Designing a small helical binder for a DUF1844 domain

An acidic protein surface with exposed hydrocarbon poses two chemical problems at once: a binder must cover the oily side chains, and it must accommodate the polar groups around them, which are costly to take out of water. Our example is the DUF1844 domain-containing protein of an Actinomycetes bacterium, faced by a 66-residue minibinder with two helices. All structures and binding effects here are inferred by computation, and none is observed in an experiment.

Target sequence: MTNIEETPQDEPFADGDEVDALRRELADADPGVVISNHCYGLFELAAVYLSEMPPRLNAAQVAIDALAALVETMGDRLGEAQVPLNEALAQLRLAWVQLSAVPSPDPKSGAATEGTSEVAPD

Starting binder: EKRRKKERFLRAAMLIRLLAVIIILLASAHGGGEDRSKVLGRLAYFVVDQLEEEEEEEDAEEREER

Predicted structure:
Amino acid sequence: MTNIEETPQDEPFADGDEVDALRRELADADPGVVISNHCYGLFELAAVYLSEMPPRLNAAQVAIDALAALVETMGDRLGEAQVPLNEALAQLRLAWVQLSAVPSPDPKSGAATEGTSEVAPD
Amino acid sequence: EKRRKKERFLRAAMLIRLLAVIIILLASAHGGGEDRSKVLGRLAYFVVDQLEEEEEEEDAEEREER
């Protein structure tokens, strides 16, 4: 009998009641679904790093590695999210490689190119 | 077990995250060189496709009235 539809309070962050509601939602949710949401958070983090100018390739790789580790470890426990998360991981890896190959036009002099020669190690 | 509203809440949180990613990628794609803009744009289109798939799942559930 805990499937209460909408809480009586519409204020999303006015009091501490929202924190208690979120805690109960997480505790009752399927762990695979909860973890898949975190995986999308890592995708977001990697996209943020890749979107910076210049791209933060080392930081993006950290987020990509974390996402890969979760997806591999969870496997089919991600349920329906397994396939989309693997596709997202592939898209991040592709974007990382493509951005590492783009010449940096450097509007500002800088060592913003730390760790940028990863395109094709023989 | 009926995980009716709990899964809807988590799905909504995921959709909001995907929307935020689209906004970030599009806002960033107007800077830098053209090669960078193409890569970020492709990521943004990938995320748009993910959103459309999630909306289609919601429409199918509404068609069934539950």

Each round changes the running best, which at first is the starting binder.

Status of F9Y+V39N: predicted affinity is greatly diminished versus the running best. Binder Phe9 has no stable contact beforehand, whereas Val39, on the second helix, lies against target Ala95, Gln98 and Leu99. The variant cannot be placed reliably. An amide probably suits that largely nonpolar patch poorly, though the tyrosine may also contribute.

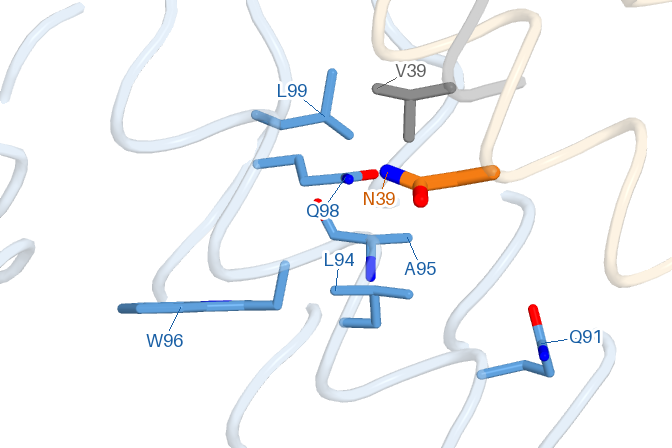
V39N laid onto the earlier pose near target Ala95, Gln98 and Leu99, with the old side chain gray, the new one orange and target residues blue. These views use one predicted model apiece and draw its polar contacts as dashes; the text counts only contacts that most of the models share.

With R3L+R42V, the predicted affinity for the target falls. Binder Arg3 has no regular partner, but Arg42 hydrogen-bonds to target Gln98, which a valine side chain cannot do. That loss is a plausible cause, although the variant's position is too uncertain to tell.

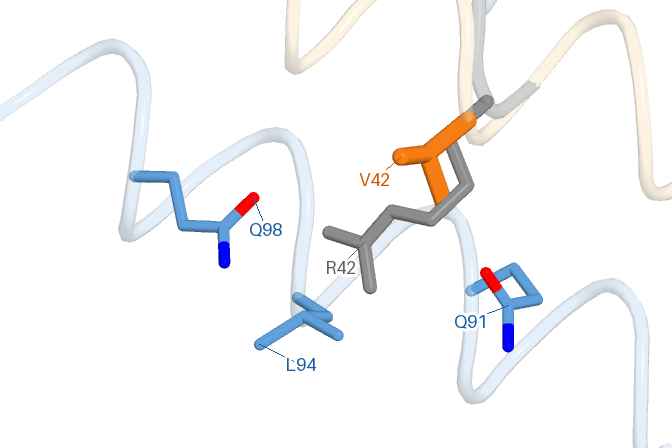
R42V beside target Gln91, Leu94 and Gln98.

Once K6A is considered, binding is expected to increase. On the binder's first helix, Lys6 rests against target Asp28, while its replacement meets Glu25 and Ala29. The backbone of binder Leu10 also gains a hydrogen bond to target Asn37. A small side chain may let the helix settle closer, even at the cost of a positive charge near acids. The change is kept.

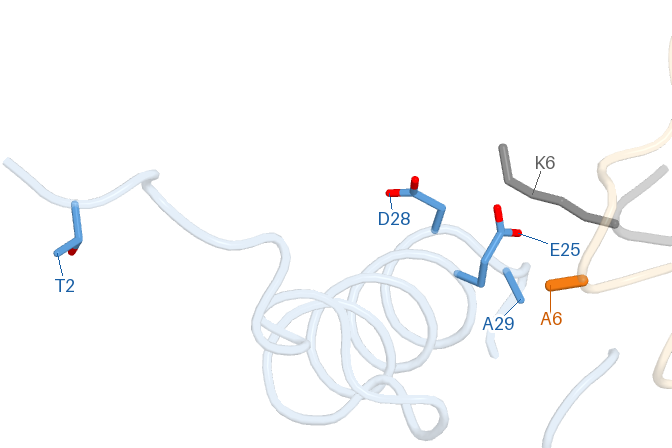
K6A beside target Glu25, Asp28 and Ala29.

Status of E7N+M14I: modelled affinity improves, and both are carried forward. Binder Glu7 lies on target Val33 and close to the like-charged Asp30; asparagine only grazes Val33 but removes that likely repulsion. Binder Ile14 keeps methionine's contact with target Tyr40 and adds Asn37. Either change could be responsible. Elsewhere the effects are mixed: binder Gln50 reaches target Pro84, but binder Ser28 loses a hydrogen bond to the backbone of target Ser51.

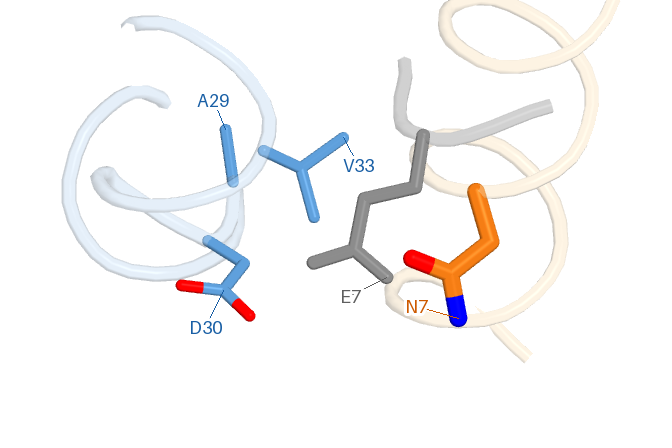
E7N beside target Ala29, Asp30 and Val33.

With L10I+R17L+V21T, the computed affinity rises, making this the running best. Binder Ile10 adds target Asn37 to leucine's contacts with Val33 and Val34. Binder Leu17 stays on target Tyr40 but gives up arginine's contact with Gly41 and its salt bridge to Glu44. Binder Thr21 keeps target Phe43 and also leaves Glu44. With so much lost, the contacts do not readily explain the gain.

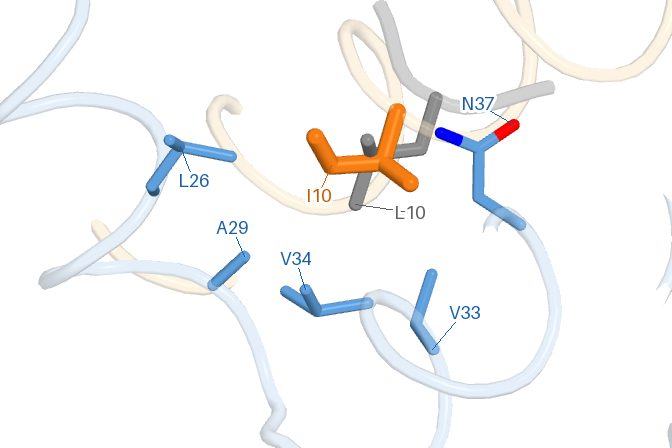
L10I beside target Val33, Val34 and Asn37.

Once K5H+L43F is considered, binding is expected to decrease sharply. Binder Lys5 only brushes target Glu25, while binder Leu43 sits against target Phe43 and Gln91. No dependable arrangement emerges for the variant. A rigid ring may not fit the space that leucine fills.

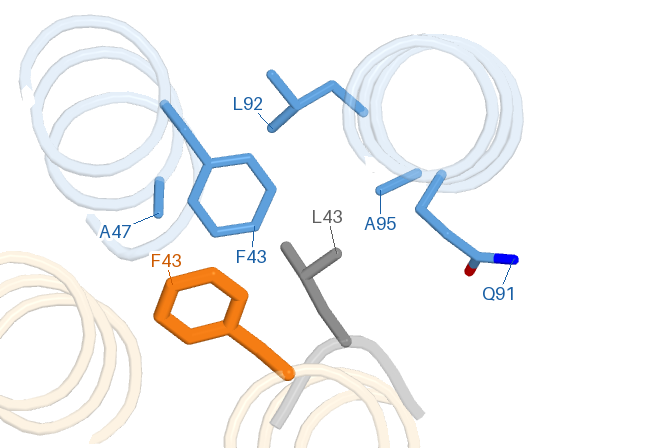
L43F laid onto the earlier pose near target Phe43, Gln91 and Ala95.

Status of R36N+R42Q+L43I: predicted affinity is much diminished. Binder Arg36 hydrogen-bonds to the backbone of target Ser51 and Glu52 and lies along Met53 and Leu99, a span too long for asparagine. The other changes shorten the binder's link to target Gln98 and reshape its contact with target Phe43. The variant has no clear placement, and the three effects cannot be separated.

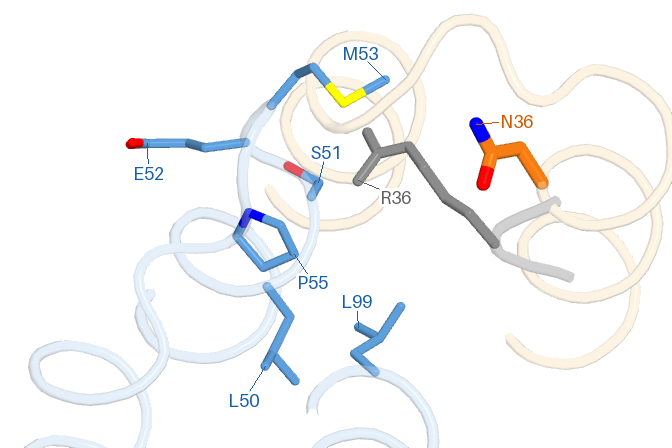
R36N laid onto the earlier pose near target Ser51, Glu52, Met53 and Leu99.

With A6F+F46N+E54W, the modelled affinity falls steeply. Binder Phe46 covers target Phe43, Glu87, Ala88 and Gln91, an area that asparagine could hardly fill. Phenylalanine may also crowd binder Ala6's place by target Asp28 and Ala29, whereas binder Glu54 is only at the fringe of target Tyr40. The new contacts are unresolved.

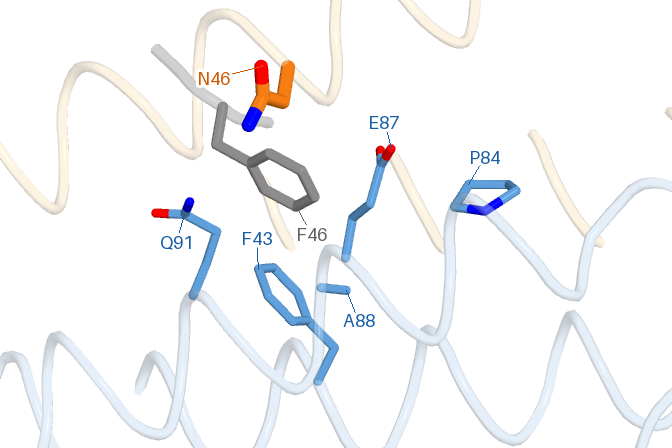
F46N laid onto the earlier pose near target Phe43, Glu87, Ala88 and Gln91.

Once I14Y+V39E+Q50N is considered, binding is expected to drop a long way. The binder gains bulk where Ile14 meets target Asn37 and Tyr40, and a charge where Val39 meets target Ala95 and Leu99. Binder Gln50, only lightly engaged here, is shortened. The complex is poorly defined, but a second polar replacement of Val39 strengthens the suspicion that this position needs hydrocarbon.

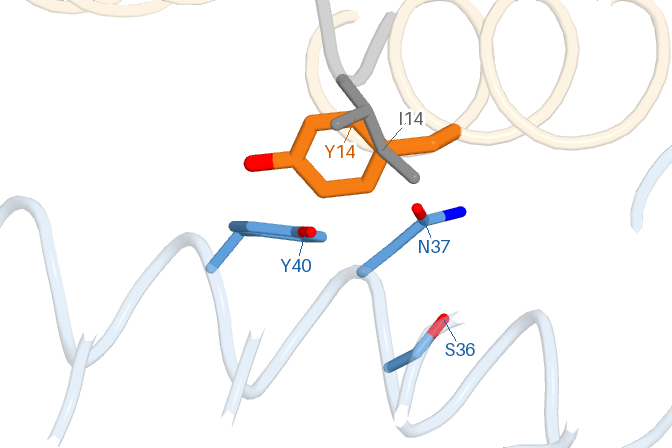
I14Y beside target Ser36, Asn37 and Tyr40.

Status of I10F+L17I: computed affinity is about level with the running best, which stays in place. Binder Phe10 loses target Val33, keeps Val34 and Asn37, and reaches Glu25, Leu26 and Ala29. Binder Ile17 adds target Gly41 and Glu44 to Tyr40. Touching more residues need not mean a better fit.

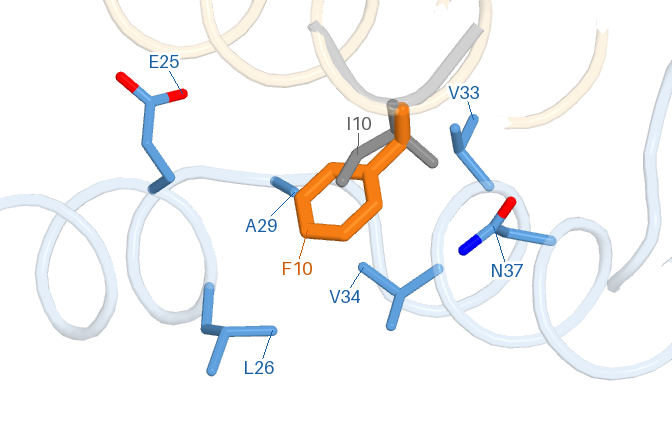
I10F beside target Glu25, Leu26, Ala29, Val33, Val34 and Asn37.

With N7V+L17Q+V39S, the predicted affinity falls markedly. Valine cannot reproduce an amide hydrogen bond from binder Asn7 to the backbone of target Asp30. Binder Leu17, on target Tyr40, and binder Val39, by target Leu99, both become polar. Each is a possible liability, and the variant finds no convincing position.

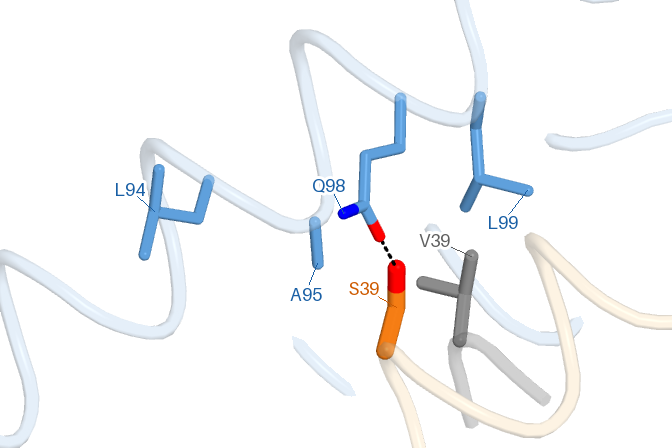
V39S beside target Ala95, Gln98 and Leu99.

Once I10V+L25E+G32L is considered, binding is expected to decrease greatly. Valine offers less surface than binder Ile10 to target Val33, Val34 and Asn37, and glutamate brings charge to where binder Leu25 covers target Ala47. Binder Gly32, a loop residue skimming target Met53, loses flexibility. With the resulting geometry uncertain, none can be singled out.

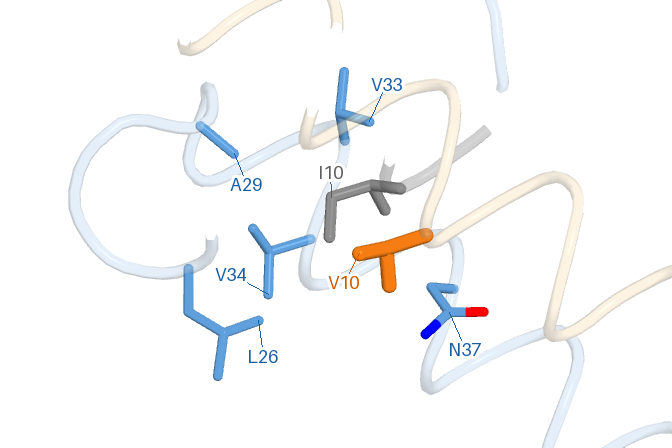
I10V laid onto the earlier pose near target Val33, Val34 and Asn37.

Status of A13K+L40E+R42E: modelled affinity is severely diminished. Binder Ala13 scarcely meets target Asn37, but binder Leu40 rests on target Ser51 and binder Arg42 bonds to target Gln98. The variant does not dock convincingly. Two new carboxylates facing an acidic protein probably bring both repulsion and a cost in lost hydration.

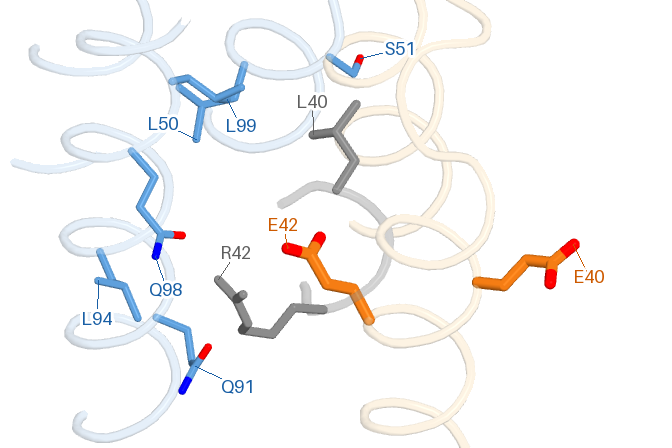
L40E and R42E laid onto the earlier pose near target Ser51, Gln91, Gln98 and Leu99.

With A13R+G31E+V47T, the predicted affinity rises, and all three are kept. Locally, little differs: binder Arg13 grazes target Leu22 as well as Asn37, Glu31 skims target Met53 as glycine does, and Thr47 takes over valine's contact with target Phe43. Further away, binder Arg3 gains a salt bridge and Asn7 a hydrogen bond to target Asp30. The benefit may therefore be indirect.

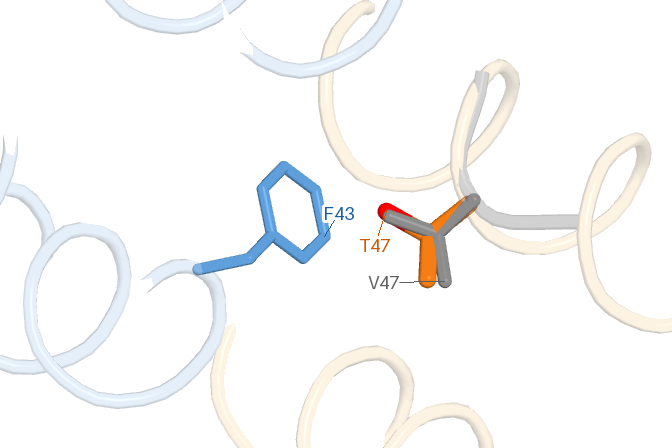
V47T beside target Phe43.

Once A20R+V39T+E54Y is considered, binding is expected to weaken drastically. Binder Ala20 lightly touches target Glu44, Glu54 has no partner, and Val39 occupies its usual patch. None of the replacements holds a lasting contact. Threonine is shaped like valine, so its hydroxyl may be the problem, though the other changes cloud that inference.

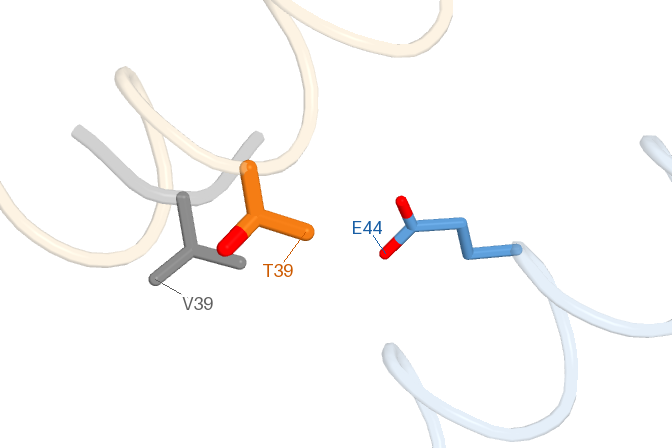
V39T with the old binder laid onto the new pose, showing target Glu44.

Status of A6L+R42T+T47Y: computed affinity is far below the running best. Binder Ala6 nestles against target Glu25, Asp28 and Ala29, and binder Thr47 against target Phe43, so larger residues may crowd both places. Threonine is also too short to match binder Arg42, which now bonds to target Gln91 and Gln98 and lies on Leu94. The variant's placement remains doubtful.

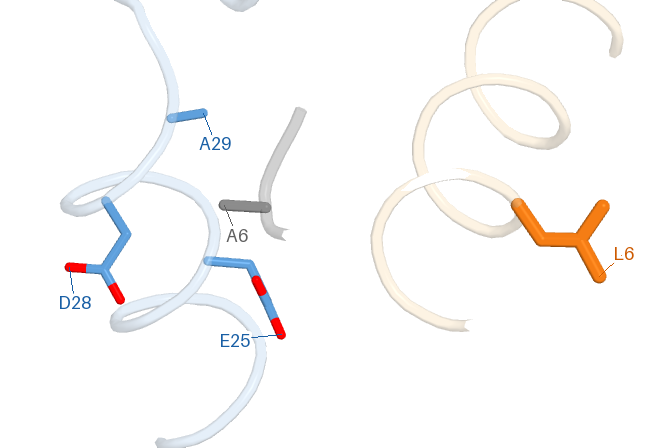
A6L laid onto the earlier pose near target Glu25, Asp28 and Ala29.

With Q50E, the predicted affinity falls sharply. Binder Gln50 by now hydrogen-bonds to target Tyr40 and to the backbone of Pro84, against which it also rests. Glutamate has nearly the same shape, but it cannot donate to a backbone carbonyl and brings negative charge near target Glu87. No trustworthy complex results, so the mechanism is inferred, but this change alone accounts for the loss.

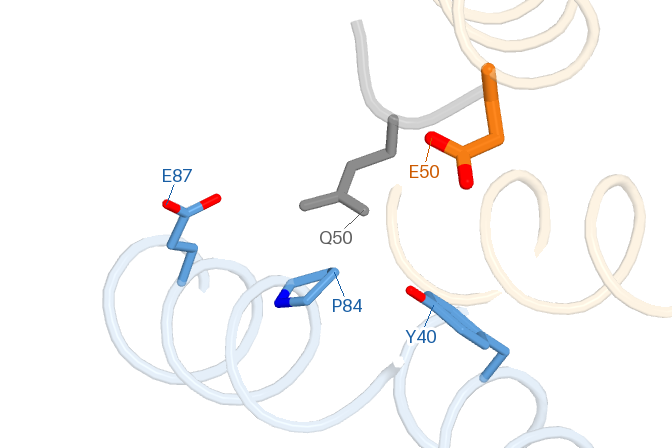
Q50E laid onto the earlier pose near target Tyr40, Pro84 and Glu87.

The best design overall carries K6A+E7N+L10I+A13R+M14I+R17L+V21T+G31E+V47T. It is predicted to bind far better than the start, and its interface is modelled with confidence.

Final binder: EKRRKANRFIRARILILLLATIIILLASAHEGGEDRSKVLGRLAYFTVDQLEEEEEEEDAEEREER

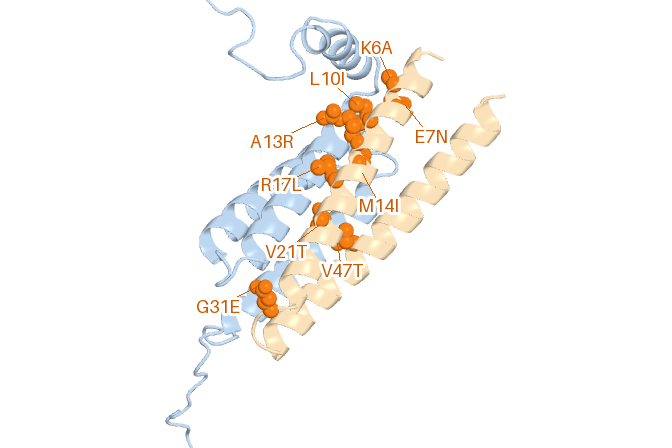
The final complex, with the target pale blue, the binder pale orange and side chains that differ from the start as orange spheres.

The predictions favor a largely nonpolar interface edged with hydrogen-bond donors. On the binder's first helix, that means small Ala6, Arg3 and neutral Asn7 facing target Asp30, and hydrophobic residues at 10, 14, 17, 18 and 25 along the target surface from Val33 through Tyr40 to Ala47. On the binder's second helix, Val39 covers target Ala95 and Leu99, while Leu43, Phe46 and compact Thr47 gather around target Phe43. Binder Arg36, Arg42 and Gln50 supply long donors to the target's backbone and glutamines.

The predictions disfavor bulk at binder positions 6 and 47, polarity at 39, shorter residues at 42, and acids at 25, 40 and 50. Only the preferences for alanine over lysine at 6 and glutamine over glutamate at 50 rest on single changes; the others come from combined changes and are less certain.